# Interface replacements in a minibinder against a Microcystis DUF29 family protein

The starting design is a helical minibinder of 91 residues, modelled against a largely helical site on a DUF29 family protein from Microcystis.

Target sequence: MQSRKLSFLIQLLSHLLLYAYWNHPYYLPHWTDEIDNFRLELSLLFRSQVIYNHALERFGYCYQKALGKASRKSGLTLPVDCPWTIEKILDEDSLPG

Starting design: SNITLRQFRKFMKKSEKEVKELGKEGDPEAKENLMIGGALIKIAADLNGVEETEDTDDETLEAIELTPDEQKEIKENMKNMQKVLKKLKAQ

The two are predicted to dock like this:
């Protein structure tokens, strides 16, 4: 079973993929709110270097899970490799696309 | 001195119970420290091939070796949680 912090990271990546590539104007405000919430939760957990380093080690796994979720929801072909660094996805002033 | 993962889980369970008994589950500092501590336990177990649950026995946890960084952060979490509990009990 995945830890709670990996679930937040998977959900953040999935939402960033939907925001960037589906870019559905009807859903964008909702996705922005959820992205903000996931980033807040991750910022609290990542005050711990141990938790942050573990998330880095599992980043590829998290992206693959997020890719699957976003592809199923949108029906789109999305990037096989994560287009962002962990630093970029956590940057609260950053939205793709 | 070093702390074992078993001892840390016992501390966290007791701390969570105390927060609940005080009716302070909503306190932001208590929530943060409980969340970080739970994550530290699961990560230490995961790095040793153990999926930690509430039912994972103490002998399994006692066998887990903690890295120096894990020891440092566990001790810091305990110190912070003790400060939070002291504050909550004084209210």
């Amino acid at each position: 079973m995945q830890s709670r912090k990996l679930s937040f990271l998977i959900q953040l990546l999935s939402h960033l993929l939907l925001y960037a590539y589906w870019n559905h104007p009807y859903y964008l405000p909702h996705w922005t709110d959820e992205i903000d919430n996931f980033r807040l939760e991750l910022s609290l957990l990542f005050r711990s270097q141990v938790i942050y380093n573990h998330a880095l080690e599992r980043f590829g796994y998290c992206y693959q899970k997020a890719l699957g979720k976003a592809s199923r929801k949108s029906g789109l072909t999305l990037p096989v490799d994560c287009p962002w660094t962990i630093e970029k996805i956590l940057d609260e002033d950053s939205l793709p696309g | 001195s070093n702390i074992t993962l078993r001892q840390f889980r016992k501390f966290m369970k007791k701390s969570e119970k105390e927060v609940k008994e005080l009716g302070k589950e909503g306190d932001p500092e208590a929530k943060e420290n409980l969340m970080i501590g739970g994550a530290l336990i699961k990560i230490a177990a995961d790095l040793n091939g153990v999926e930690e649950t509430e039912d994972t026995d103490d002998e399994t946890l006692e066998a887990i070796e903690l890295t120096p960084d894990e020891q440092k952060e566990i001790k810091e979490n305990m110190k912070n949680m003790q400060k939070v509990l002291k504050k909550l009990k004084a209210q």

Helix 2 of the binder supplies most of the interface. Its Met35, Ala39, Leu40 and Ile43 cover a hydrophobic patch formed by target Leu44, Leu45, Val50 and Ile51, flanked by salt bridges from binder Glu32 and Asp46. From helix 4, Glu70 and Glu73 meet the region around target Val50.

All structures and outcomes here come from computational prediction, and none has been measured in the laboratory. Each mutant is built from and compared with the template, the best design up to that point.

## E32D/D46L

This mutant ranks far lower than the starting design. In the template, binder Glu32 pairs with target Arg47, while binder Asp46 pairs with target Arg58 and hydrogen-bonds to His54. Aspartate shortens the first side chain and leucine removes the charge of the second. Either could be responsible, and the mutant cannot be placed reliably on the target.

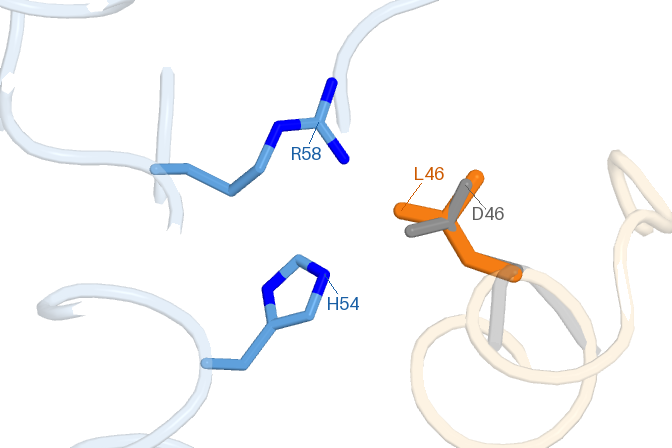
D46L overlaid on the template's pose, with the old side chain in gray, the new one in orange and target His54 and Arg58 in blue. Each close-up shows one of several predicted models, with close polar atoms joined by dashes; only those that persist from model to model count as bonds in the text.

## D46Q/E73T

Predicted affinity is much lower with D46Q/E73T. Binder Glu73 originally hydrogen-bonds to target Ser48 and to the backbone of Gln49 and Val50. Threonine is probably too short to do so, and glutamine at 46 cannot form a salt bridge with target Arg58. No dependable binding geometry emerges, and the two effects cannot be separated.

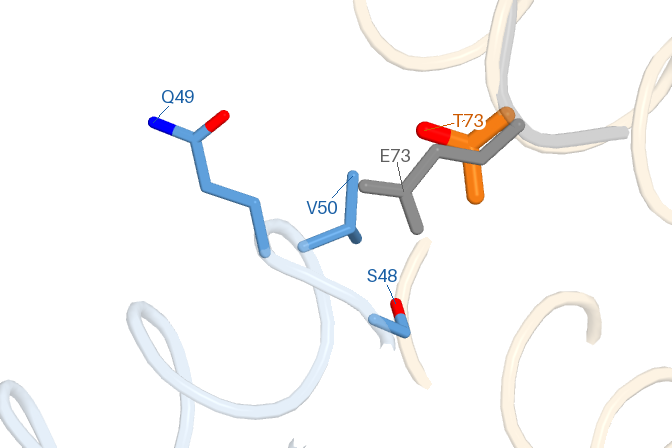
E73T overlaid on the template's pose, beside target Ser48, Gln49 and Val50.

## E73H

Alone, E73H scores far below the template. The mutant's placement is uncertain, but the loss now belongs to a single position. An imidazole ring presumably cannot reproduce the hydrogen bonds that a flexible carboxylate accepts from target Ser48 and the adjoining backbone.

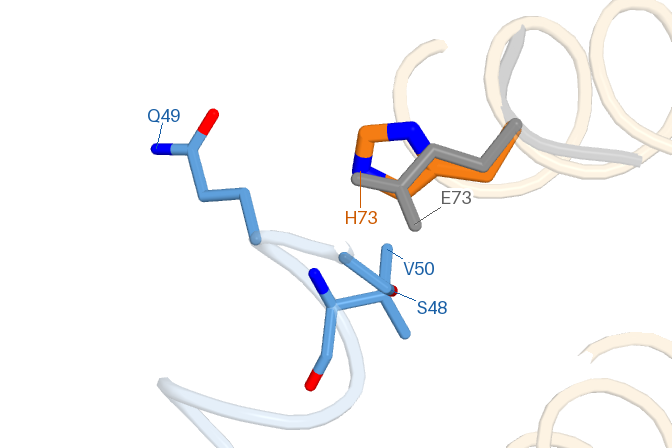
E73H superposed on the template's pose, with target Ser48, Gln49 and Val50.

## I43E

I43E is expected to reduce affinity sharply. Binder Ile43 lies against target Lys5, Ile51 and His54. The model finds no convincing arrangement for the mutant, but partly burying a carboxylate beside Ile51 probably costs more than any attraction to Lys5 repays.

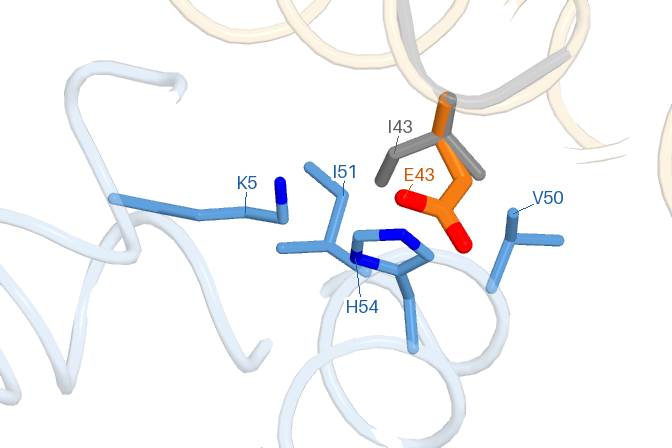
I43E overlaid on the template's pose, among target Lys5, Val50, Ile51 and His54.

## E70W

The E70W mutant ranks lower than the template. Binder Glu70 rests on target Val50, a nonpolar neighbor that might seem to suit tryptophan. The indole may be too bulky here, although the predicted complex is too uncertain to show this.

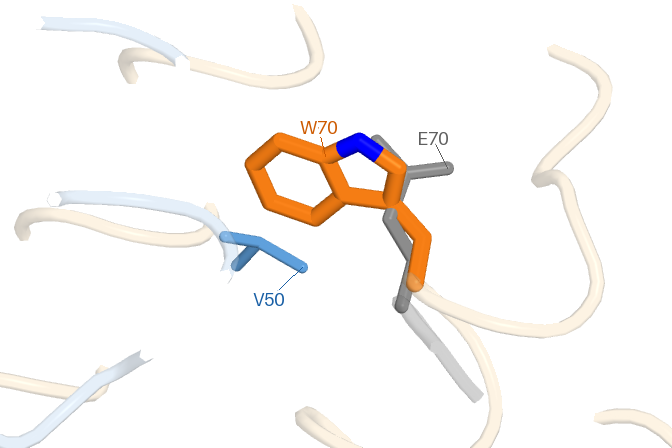
E70W beside target Val50.

## I43F

With I43F, predicted affinity is far lower. Phenylalanine preserves hydrophobicity, yet the binder no longer has a well-defined position on the target. The space between target Lys5, Ile51 and His54 seems to restrict size and shape as well as polarity.

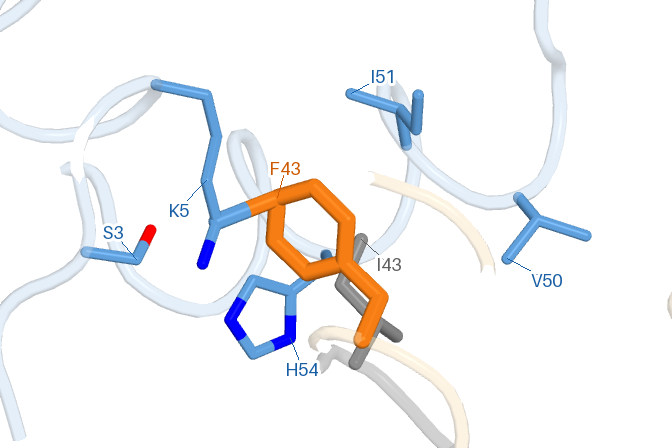
I43F with target Ser3, Lys5, Val50, Ile51 and His54.

## I43D

I43D scores far below the template and yields no trustworthy complex. Like glutamate, aspartate brings a charge to a position that covers target Ile51. The likely penalty is again the stripping of water from a carboxylate, which a shorter side chain does not avoid.

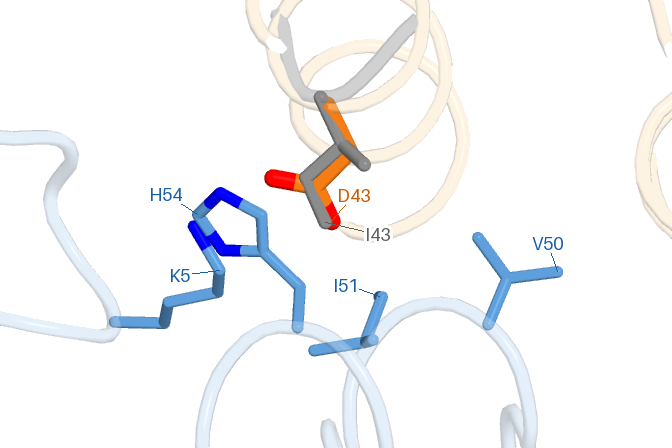
I43D superposed on the template's pose, among target Lys5, Val50, Ile51 and His54.

## I36V/L47K

This pair leaves predicted affinity essentially unchanged, and the template stays. Before and after replacement, binder residue 36 only grazes target Leu44 and Ile51, as residue 47 does His54 and Glu57. Such marginal contact may explain the tolerance. Binder Leu40 gains packing against target Ile51 without evident benefit.

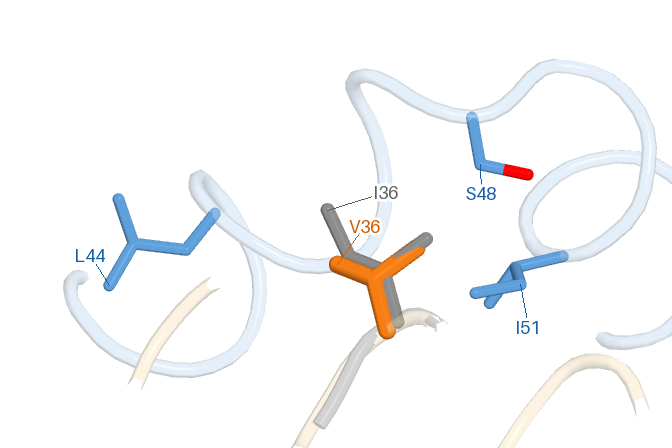
I36V near target Leu44, Ser48 and Ile51.

## I36V/L40W

I36V/L40W is expected to reduce affinity. Binder Trp40 keeps leucine's contact with target Val50 and adds Ile51, but binder Ala39 leaves Ile51. Binder Glu32 trades its salt bridge with target Arg47 for packing on Leu44, and binder Asp46 loses its hydrogen bond to target His54. Since the preceding mutant tolerates I36V, the likelier cause is the large indole displacing helix 2.

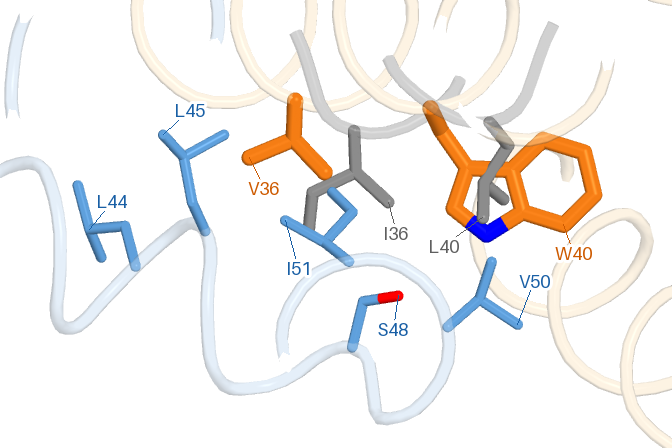
L40W and I36V with target Leu44, Leu45, Ser48, Val50 and Ile51.

## K31R/A39L

K31R/A39L ranks higher and becomes the template. Binder Lys31 has no persistent partner, whereas Arg31 forms a salt bridge with target Glu41. Binder Leu39 extends alanine's contact with target Ile51 to Lys5 and Leu45. Either gain may outweigh the lost links from binder Met35, Ile43 and Asp46 to target Leu44, Lys5 and His54, respectively.

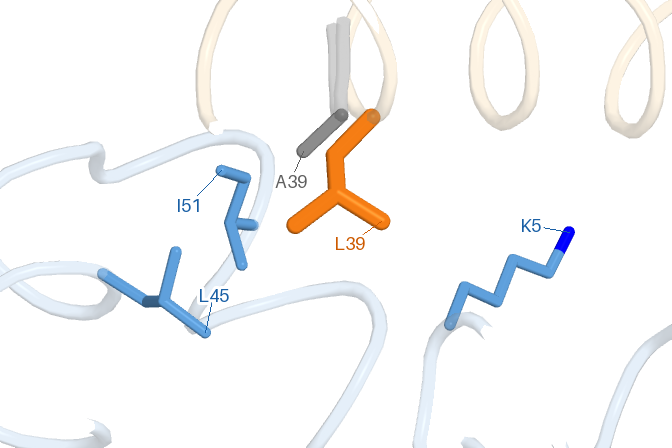
A39L among target Lys5, Leu45 and Ile51.

## E51F

Predicted affinity is much lower for E51F. Binder Glu51 sits in a loop and contacts target Met1. An aromatic ring may be poorly suited to this loop, but the mutant has no reliable orientation, and the original contact does not explain so large a loss.

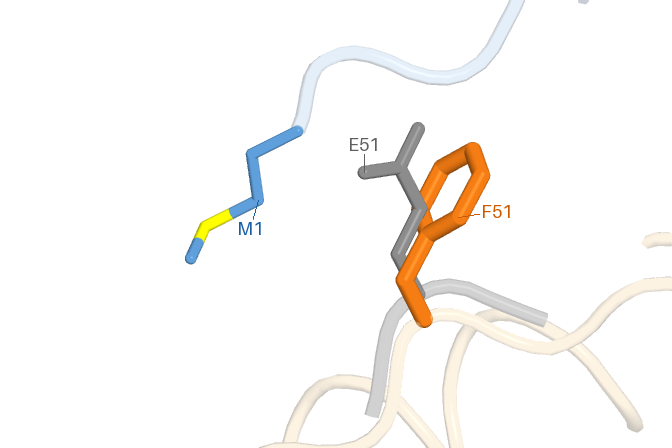
E51F beside target Met1.

## E32T/L39E

This mutant scores far above the template and takes its place. Binder Glu39 retains packing against target Leu45 and Ile51, forms a salt bridge with Lys5, and hydrogen-bonds to Ser3 and the Arg4 backbone. Glutamate seems suited to this boundary, with its methylenes on the hydrophobic patch and its carboxylate toward the basic amino terminus. Binder Ile36, Leu40 and Ile43 also gain packing. Residue 32 only brushes target Leu44 and Arg47 in both designs, but a contribution from E32T cannot be excluded.

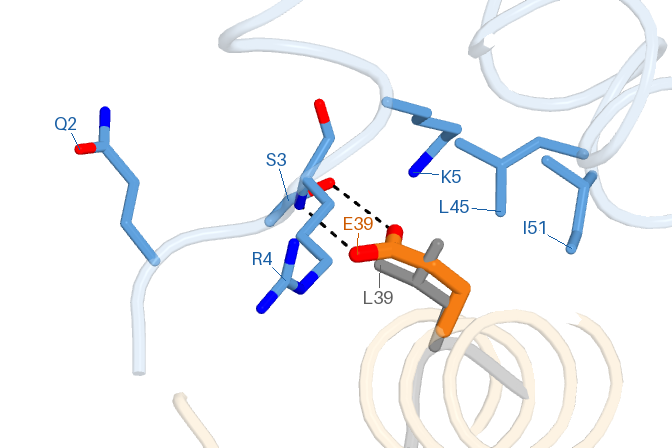
L39E with target Gln2, Ser3, Arg4, Lys5, Leu45 and Ile51.

## M35E/I43L

A large reduction in affinity is expected from M35E/I43L. Binder Glu35 forms a salt bridge with target Arg4 but gives up methionine's packing on Leu45. Binder Leu43 keeps target Val50, Ile51 and His54 while losing Lys5, and binder Ile36 leaves target Ile51. The new charge pair apparently cannot offset the poorer packing, though either replacement could dominate.

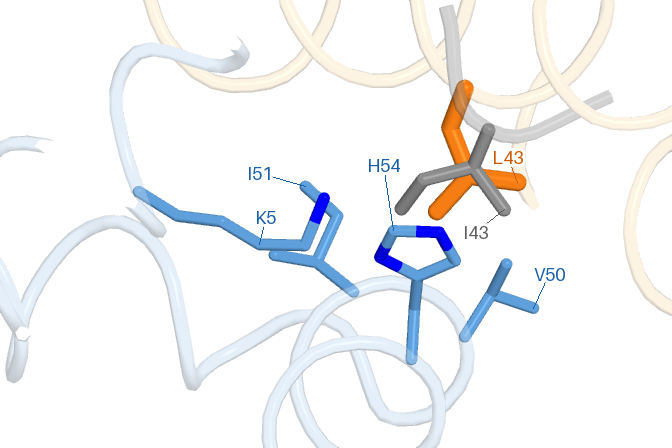
I43L among target Lys5, Val50, Ile51 and His54.

## E39H/E70M

E39H/E70M ranks about level with the template and is not carried forward. Binder His39 lies against target Lys5, Leu45 and Ile51 without glutamate's hydrogen bonds or salt bridge, while binder Met70 maintains contact with target Val50. Either the polar contacts of Glu39 matter less than they appear to, or methionine compensates.

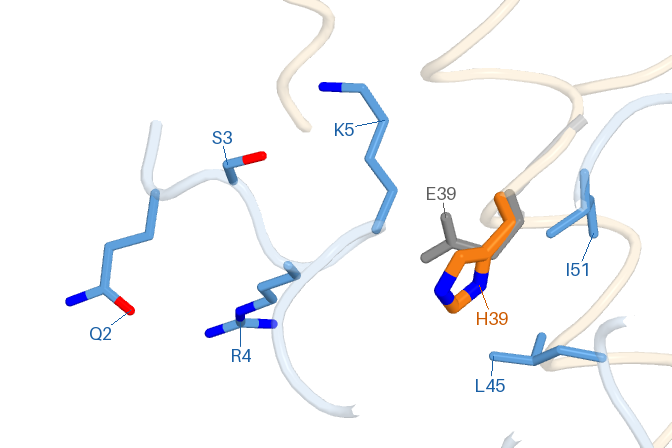
E39H with target Gln2, Ser3, Arg4, Lys5, Leu45 and Ile51.

## L40F/L47D

The L40F/L47D mutant scores below the template. Binder Phe40 keeps target Val50 but loses Ile51, and binder Ile36 no longer packs against target Leu45 or Ile51. Binder Asp47 merely skims target His54 and Arg58. As with tryptophan, a ring at 40 may disturb neighboring packing, although the added charge could also contribute.

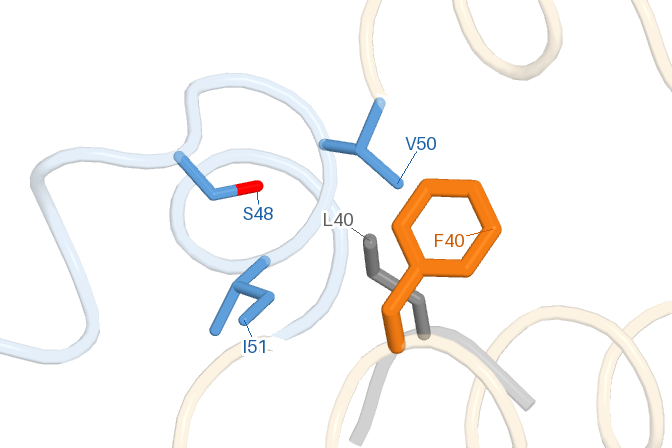
L40F beside target Ser48, Val50 and Ile51.

## L47K

L47K makes no appreciable difference to predicted affinity, so the template is retained. Binder Leu47 makes only glancing contact with target His54 and Glu57, and lysine finds no lasting partner. This agrees with I36V/L47K and suggests a peripheral position.

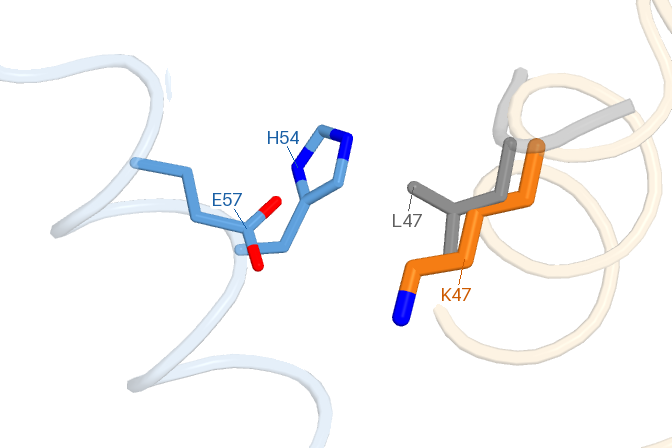
L47K near target His54 and Glu57.

## I43V

I43V is expected to enhance affinity and enters the template. Binder Val43 still meets target Ile51 and His54 but no longer reaches Lys5 or Val50, and binder Ile36 and Glu39 also lose some packing. The contacts therefore do not explain the gain. Possibly a smaller side chain that remains nonpolar and β-branched lets the helix settle with less strain.

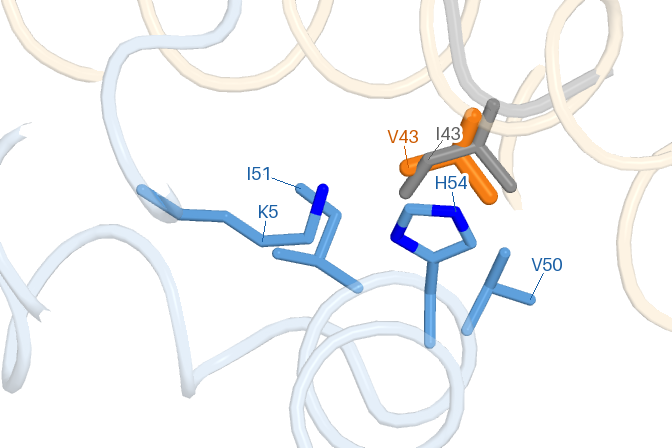
I43V among target Lys5, Val50, Ile51 and His54.

## E39I/E70S

This mutant scores about the same as the template and is not adopted. Binder Ile39 preserves packing on target Lys5, Leu45 and Ile51 but lacks glutamate's polar bonds, and binder Ser70 scarcely reaches target Val50. Binder Lys42, Val43 and Asp46 gain contact with target Lys5, perhaps balancing these losses.

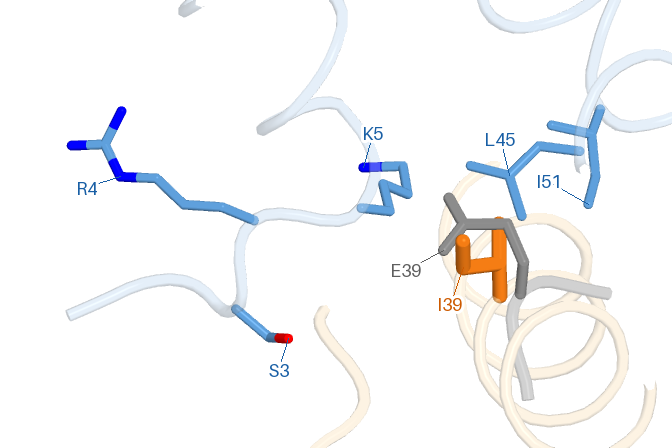
E39I with target Ser3, Arg4, Lys5, Leu45 and Ile51.

## K31R/E32T/A39E/I43V and the preferences of the target

The best design combines K31R/E32T/A39E/I43V and ranks far higher than the start, with a confidently predicted interface.

Final design: SNITLRQFRKFMKKSEKEVKELGKEGDPEARTNLMIGGELIKVAADLNGVEETEDTDDETLEAIELTPDEQKEIKENMKNMQKVLKKLKAQ

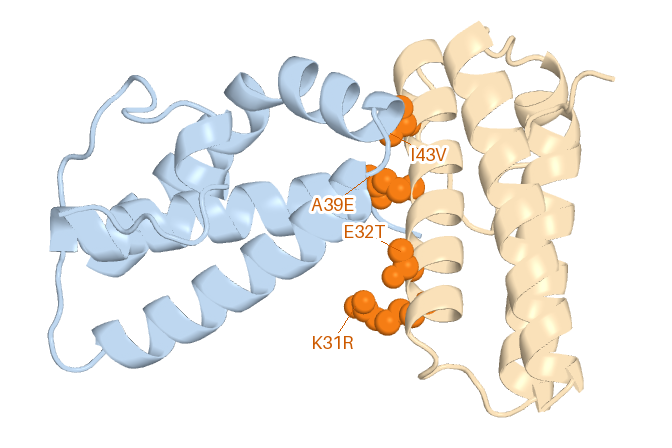
The whole final complex, with the target in pale blue, the binder in pale orange and side chains that differ from the start as orange spheres.

The predictions favor a binder whose helix 2 covers target Leu44, Leu45, Val50 and Ile51 with nonaromatic, hydrophobic side chains: methionine at 35, isoleucine or valine at 36, leucine at 40 and a compact valine at 43. Position 39 appears to need enough length to reach target Lys5 and Leu45. Glutamate does so and adds polar bonds, but paired mutants carrying histidine or isoleucine rank similarly.

Around this patch, the favored design keeps binder Glu73 against target Ser48 and the adjacent backbone, and pairs binder Asp46 and Arg31 with target Arg58 and Glu41, respectively. Only Glu73 is supported by a single replacement; the case for Asp46, Arg31 and also Thr32 rests on paired changes. Binder position 47 tolerates lysine, and position 70 accepts methionine or serine in the combinations examined.

The predictions disfavor acidic residues or phenylalanine at binder position 43, tryptophan at 70, phenylalanine at 51 and the loss of Glu73. With less certainty, they also argue against aromatic rings at 40 and against exchanging the hydrophobic packing of Met35 for a salt bridge.